# Antibody Fv design against a phage tail assembly chaperone-like protein

The starting design is an antibody Fv that sits across a largely helical face of a phage tail assembly chaperone-like domain-containing protein.

Target: MTDAEIAEATSSEDVSPFDNLIGELRESRNAKLQQTDWMTCSDSPTMTDEWRTYRQALRDITQNLQTVDDVKSVTWPTKPE

Starting Fv: VH: EVQLVESGGGLVQPGGSLRLSCAASGFTIGNSIIHWVRQAPGKGLEWVGLIVPGRDKIIYDPKFQDRATISADNSKNTAYLQMNSLRAEDTAVYYCARLYAESLDYWGQGTLVTVSS VL: DIQMTQSPSSLSASVGDRVTITCRASRDIYGELNWYQQKPGKAPKVLIYYADNLQEGVPSRFSGSGSGTDYTLTISSLQPEDFATYYCLQLGSGPNTFGQGTKVEIK

This is the structural model for those sequences.
Amino acid sequence: MTDAEIAEATSSEDVSPFDNLIGELRESRNAKLQQTDWMTCSDSPTMTDEWRTYRQALRDITQNLQTVDDVKSVTWPTKPE
Amino acid sequence: EVQLVESGGGLVQPGGSLRLSCAASGFTIGNSIIHWVRQAPGKGLEWVGLIVPGRDKIIYDPKFQDRATISADNSKNTAYLQMNSLRAEDTAVYYCARLYAESLDYWGQGTLVTVSS
Amino acid sequence: DIQMTQSPSSLSASVGDRVTITCRASRDIYGELNWYQQKPGKAPKVLIYYADNLQEGVPSRFSGSGSGTDYTLTISSLQPEDFATYYCLQLGSGPNTFGQGTKVEIK
Repeated sequence: MTDAEIAEATSSEDVSPFDNLIGELRESRNAKLQQTDWMTCSDSPTMTDEWRTYRQALRDITQNLQTVDDVKSVTWPTKPE
Repeated sequence: EVQLVESGGGLVQPGGSLRLSCAASGFTIGNSIIHWVRQAPGKGLEWVGLIVPGRDKIIYDPKFQDRATISADNSKNTAYLQMNSLRAEDTAVYYCARLYAESLDYWGQGTLVTVSS
Repeated sequence: DIQMTQSPSSLSASVGDRVTITCRASRDIYGELNWYQQKPGKAPKVLIYYADNLQEGVPSRFSGSGSGTDYTLTISSLQPEDFATYYCLQLGSGPNTFGQGTKVEIK
């Protein structure tokens, strides 16, 4: 039984500190995706494998995050040259 | 809050022209990608084209390329779709939408173009 | 000039049913496929981007899957508010292309 299961069972709040941090992380991730959205308009598959890998890492940045500390310790992927 | 508002629709005779506007607020179109999509009454969505104003890139569906012109005016934060040589089959609601982080996340309400003799 | 074949064109289902809608591209679109929901008189609303990513604010009963040419939208437990028409959109190659739509009716 996780701490999250216990907290959910006893909480009446709609938004947690974790949910706020995840929201902020998604906004930051979306802004980084937006910076490279123009590459999809240059005709696929002209986007390089390095840029595809970068964008996939951005899409995945929120996976397997369960705690506040998980969110705070994410490592951003490095933008290709 | 992000908004897109289309305008410029109306009743047009066959062979006529219309210029549709997509006024944006809450974001800068010069940093964005704007798509044009239409929908004939009772029919599905049809992609018309897009503009990337910051990179001078415009892509059309080939069926519209001879008679459509997409443009943008960054000082007015507005994108445009000019349609010429209109036909009855061009009767549709015309939408603009923003591509942001891989999706068309905000759409306007649409503007109706009716081509009728 | 990618053709998108969406099926079925319409379906009727009961609340609580699992609903599956498919799109097939005429060639590889590299996972660059979105799913949209449209209710009568309204603009479309994005549900899924890049094949399987849930848009923020969309209920978790919606999910996407697929790669290459074959993509699927699933509604795990249909709700009354899910009465709508669903479209896929490919952004993977050339001019973008919508599927022809799937109308979902609640019994």

Numbering is sequential along the heavy chain (HC), light chain (LC) and target. All structures and binding outcomes here are computed predictions, with no measurements behind them.

HC CDR-H3 lies against target N30, L33, Q34 and D37, and forms salt bridges with target R55 and R59. CDR-H1 and CDR-H2 cover target W38 and C41, while the LC meets target R29, R52 and R59. Each step modifies the parent, the best design so far.

## 1. LC E32D/N53L/G92S

LC E32 forms a salt bridge with target R52, LC N53 grazes target R59, and LC G92 has no stable contact. The predicted outcome is no real change in binding, so the parent stays.

The shorter LC D32 loses the bridge, but LC L53 rests against target R59, and LC Y50 gains a hydrogen bond to it. LC S92 only skims the target. Gains and losses may cancel.

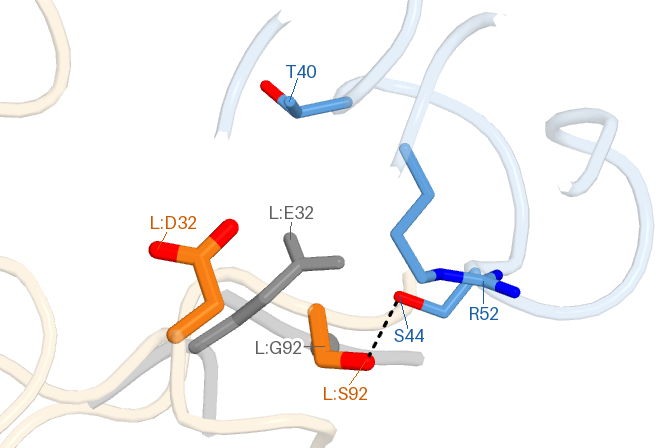
LC E32D/G92S near target T40, S44 and R52, with old side chains gray, new ones orange and target residues blue. Each close-up shows one of several predicted models, with close polar atoms joined by dashes; only those that persist from model to model count as bonds in the text.

## 2. HC I33Y/L50V with LC Y50R

HC I33 touches target D37, W38 and C41; HC L50 meets target C41; LC Y50 lies against target R59. These replacements appear to compromise predicted binding severely and are dropped.

No reliable pose emerges. Tyrosine might crowd the HC 33 site, and arginine might repel target R59, but neither effect is isolated.

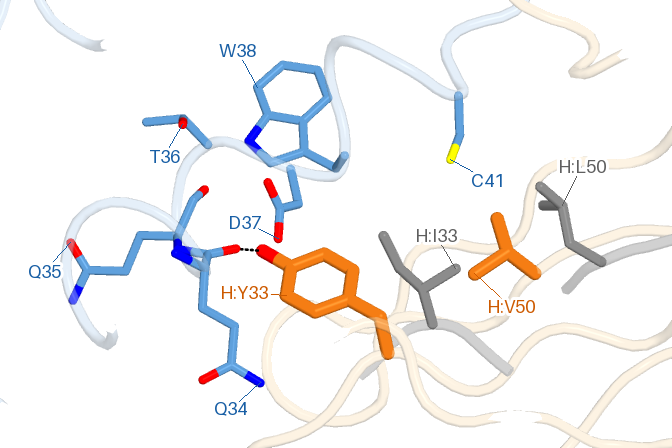
HC I33Y/L50V near target D37, W38 and C41.

## 3. HC K57N

HC K57, in CDR-H2, rests against target C41. The prediction flags a loss of affinity, and the parent stands.

HC N57 hydrogen-bonds to the target C41 backbone. With these neighbors, that bond may not repay the lost contact from lysine's long chain.

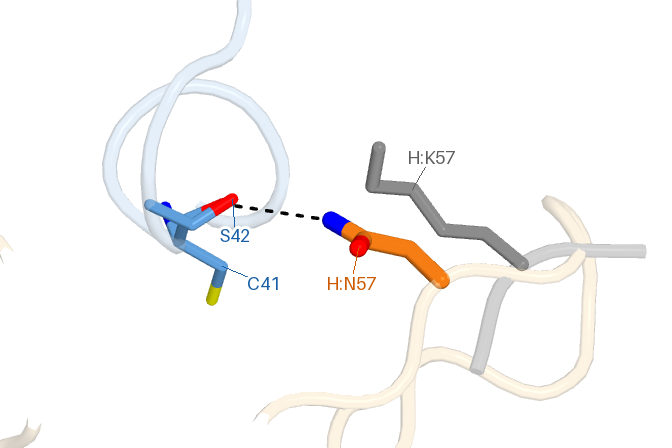
HC K57N beside target C41 and S42.

## 4. LC Y49H/Y50L/E56S

LC Y49, a framework residue, hydrogen-bonds to target R29. LC Y50 contacts target R59, and LC E56 brushes target R26. The variant is predicted to bind far less favorably than the parent and is set aside.

Its placement is uncertain. Removing both tyrosines may leave the target's arginines poorly supported.

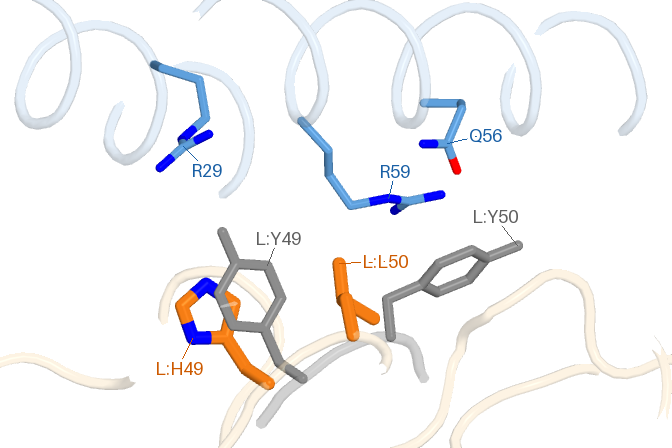
LC Y49H/Y50L near target R29, Q56 and R59.

## 5. HC R55F/E102L with LC Y50Q

HC R55 lies against target W38. HC E102 pairs with target R55 and R59, and LC Y50 also meets target R59. After these replacements, predicted affinity is much lower, so none is kept.

The model finds no convincing arrangement. Leucine cannot form salt bridges, a plausible cause, though the other replacements may contribute.

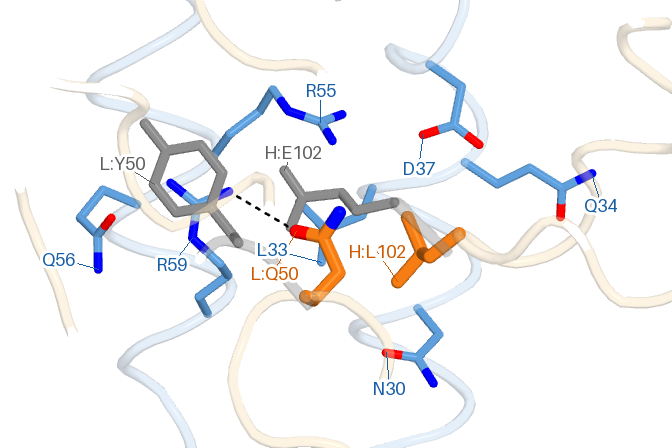
HC E102L and LC Y50Q near target L33, D37, R55 and R59.

## 6. LC Y30E/E56W/G94P

LC Y30 grazes target R52, LC E56 grazes target R26, and LC G94 makes no lasting contact. The computed outcome is a gain in binding, and this variant becomes the parent.

LC E30 forms a salt bridge with target R52, LC W56 lies against target R26, and LC P94 lightly touches target C41 and D43. Carboxylates and aromatic rings both suit arginine, and proline may stiffen CDR-L3. Their separate contributions are unknown.

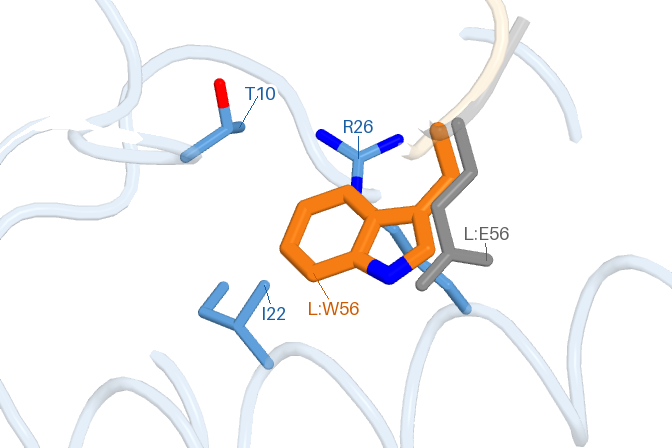
LC E56W near target T10, I22 and R26.

## 7. HC A101E/E102W with LC W56L

HC A101 sits against target N30 and L33, and both it and HC E102 make backbone hydrogen bonds to target D37. LC W56 covers target R26. Predicted binding appears badly compromised, and the parent is retained.

There is no dependable pose. The replacements put an acid near target D37 and remove the one serving target R55 and R59; either could hurt.

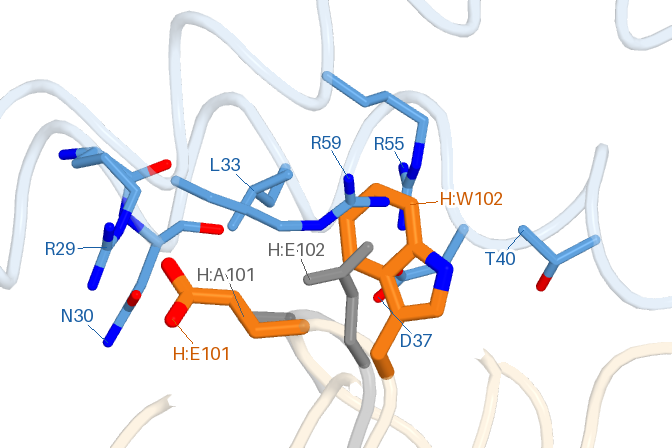
HC A101E/E102W, laid onto the parent's pose, near target L33, D37, R55 and R59.

## 8. HC V52A/Y100F with LC Y50D

HC V52 skims target W38 and C41, HC Y100 contacts target N30 and Q34, and LC Y50 meets target R59. The prediction flags a large affinity loss, so the variant is discarded.

No trustworthy complex is modelled. Losing the HC Y100 hydroxyl or the LC Y50 ring could matter, but the contacts cannot settle which.

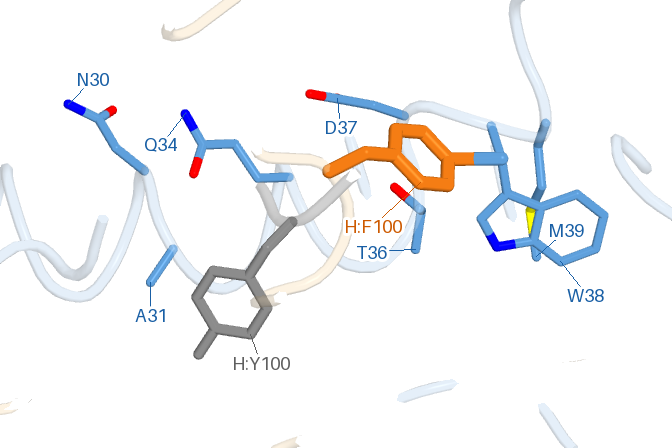
HC Y100F near target N30, Q34 and D37.

## 9. HC R55Y/A101L with LC P94G

HC R55 touches target W38, HC A101 nestles by target N30 and L33, and LC P94 brushes target C41 and D43. The variant is expected to bind much less favorably, leaving the parent in place.

The pose is unresolved. LC G94 is compatible with the starting complex, so suspicion falls on the HC replacements, perhaps leucine crowding the target helix.

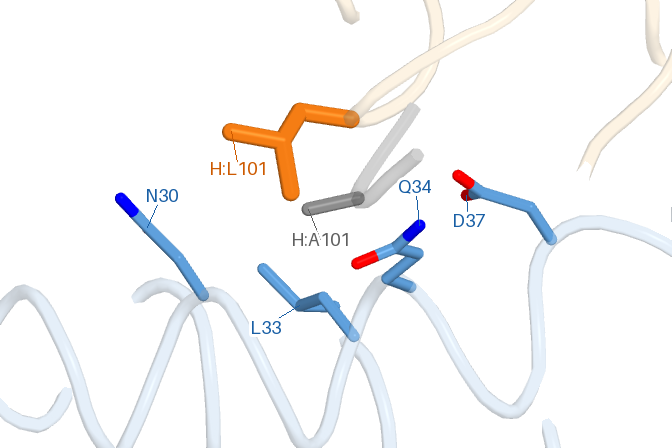
HC A101L near target N30, L33 and D37.

## 10. HC I59T

HC I59, in CDR-H2, rests against target C41. After the replacement, predicted affinity is higher, and HC T59 is carried forward.

Threonine hydrogen-bonds to the target C41 backbone. HC V52 now packs against target C41, and LC P94 against target C41 and S42. The smaller, polar side chain probably lets this target loop settle closer.

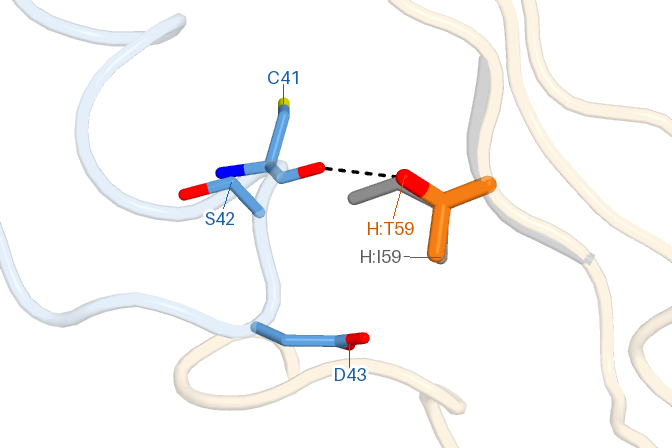
HC I59T near target C41, S42 and D43, with the old binder laid onto the new pose.

## 11. HC V52A/R55H/K57N

In this parent, HC V52 contacts target C41, HC R55 meets target W38, and HC K57 lies against target S42. The predicted outcome is a gain in binding, making this the new parent.

HC A52 loses contact, HC H55 stays against target W38, and HC N57 rests on target C41. Shorter side chains may fit better together. K57N alone is unfavorable in step 3, so its effect may depend on its neighbors, or the other replacements may outweigh it.

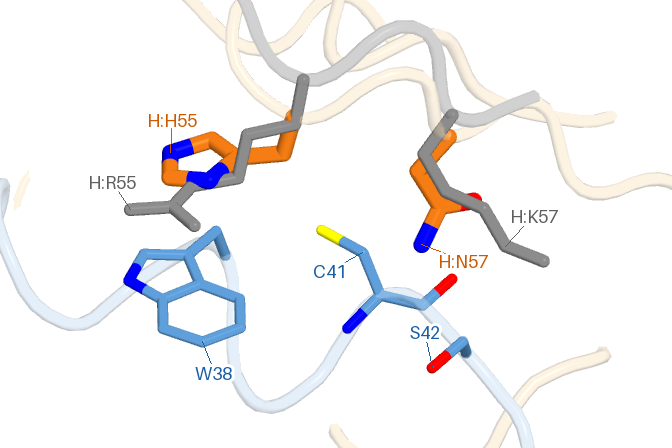
HC R55H/K57N near target W38, C41 and S42.

## 12. HC L50I with LC E30K/N53V

HC L50 contacts target C41, LC E30 pairs with target R52, and LC N53 grazes target R59. The replacements appear to weaken predicted binding sharply and are not adopted.

HC I50 keeps its contact, but LC K30 loses the salt bridge and LC V53 disengages. LC Y49 loses its hydrogen bond to target R29, while LC Y50 gains one to target R59. Charge reversal beside target R52 is a likely contributor.

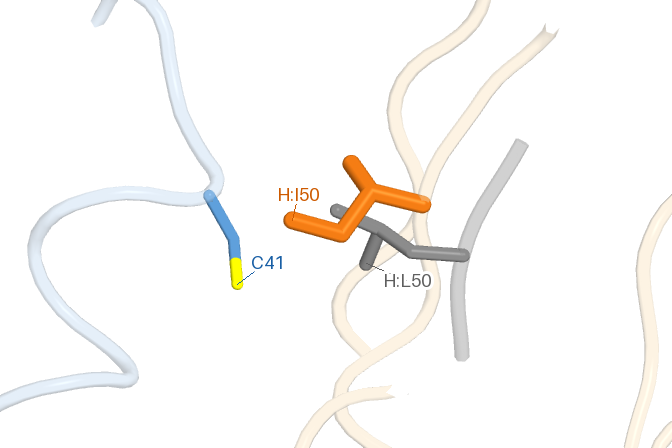
HC L50I beside target C41.

## 13. LC Y49N/Y50W/S93L

LC Y49 hydrogen-bonds to target R29, LC Y50 contacts target R59, and LC S93 skims target T40. The prediction flags little change in affinity, and the parent stays.

LC N49 loses contact, but LC W50 spans target R29, L33 and R59, and LC L93 reaches target D43. New links join HC N57 to target S42 and LC E32 to target R59. HC E102 loses packing against target L33 and R59, so the larger ring may mostly redistribute contacts.

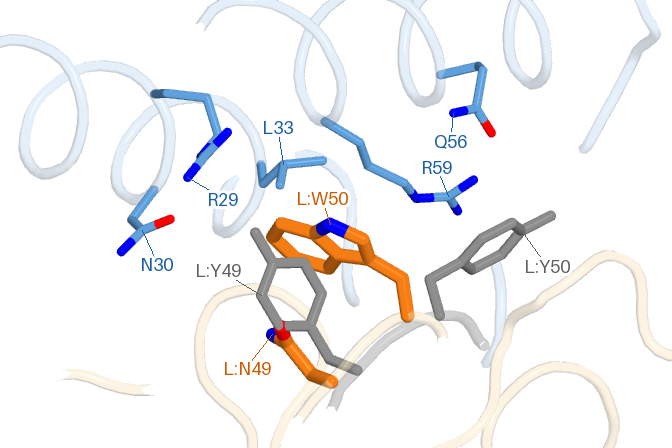
LC Y49N/Y50W near target R29, L33 and R59.

## 14. HC L50I

HC L50 rests against target C41, and here it is replaced alone. The variant is predicted to bind less favorably than the parent and is dropped.

HC I50 still touches target C41, so the contacts do not explain the loss; branching nearer the backbone may fit poorly. The larger drop in step 12 suggests that its LC replacements also cost something.

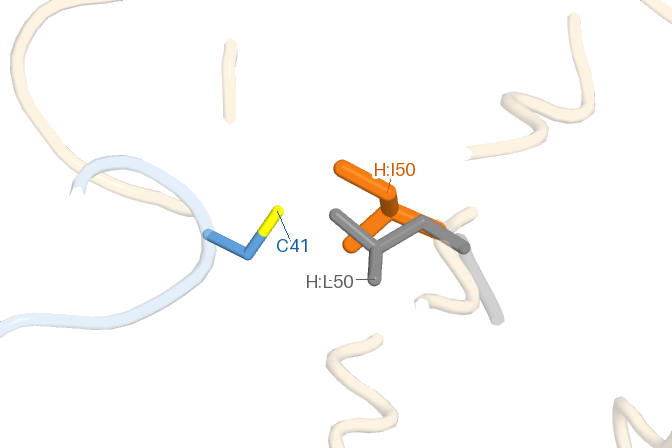
HC L50I next to target C41.

## 15. HC E102G

HC E102 contacts target L33, forms salt bridges with target R55 and R59, and hydrogen-bonds through its backbone to target D37. After the replacement, predicted affinity is far lower, and the parent is kept.

Glycine retains the backbone bond but loses every side-chain contact, and added packing of LC E30 against target R52 does not compensate. This points to the glutamate side chain as an anchor.

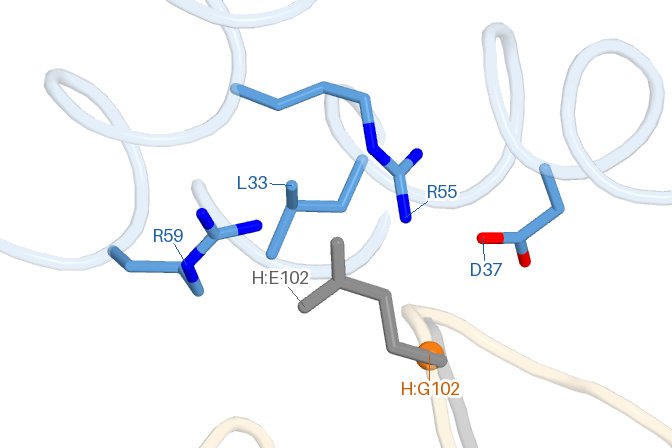
HC E102G near target L33, D37, R55 and R59.

## Final design and what the target favors

The best design comes from step 11 and carries HC V52A/R55H/K57N/I59T with LC Y30E/E56W/G94P. It is predicted to bind far better than the start, with a confidently modelled interface.

Final Fv: VH: EVQLVESGGGLVQPGGSLRLSCAASGFTIGNSIIHWVRQAPGKGLEWVGLIAPGHDNITYDPKFQDRATISADNSKNTAYLQMNSLRAEDTAVYYCARLYAESLDYWGQGTLVTVSS VL: DIQMTQSPSSLSASVGDRVTITCRASRDIEGELNWYQQKPGKAPKVLIYYADNLQWGVPSRFSGSGSGTDYTLTISSLQPEDFATYYCLQLGSPPNTFGQGTKVEIK

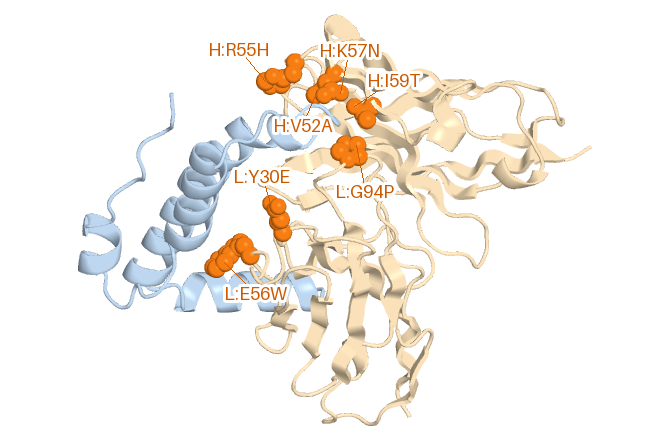
The whole final complex, with the target pale blue, the binder pale orange and side chains that differ from the start as orange spheres.

The predictions favor acids and aromatic rings against this target's arginines. Glutamate at HC 102, facing target R55 and R59, has the clearest support. LC E30 at target R52 and LC W56 at target R26 belong to a favorable combination. At LC 50, tyrosine or tryptophan appears acceptable, while every non-aromatic replacement occurs in a much poorer variant.

Along the central target helix, the favored design keeps HC N31, I33, L99, Y100 and a small A101, with backbone hydrogen bonds to target Q34 and D37. Around target W38, C41 and S42, it uses leucine at HC 50 and threonine's hydroxyl at HC 59, supported by HC H55, HC N57 and LC P94.

The predictions argue against removing the HC 102 acid, placing isoleucine at HC 50, or introducing HC N57 alone into the starting design. With less certainty, because those replacements come in groups, they also disfavor added bulk at HC 33 or 101 and positive charge facing the target's arginines.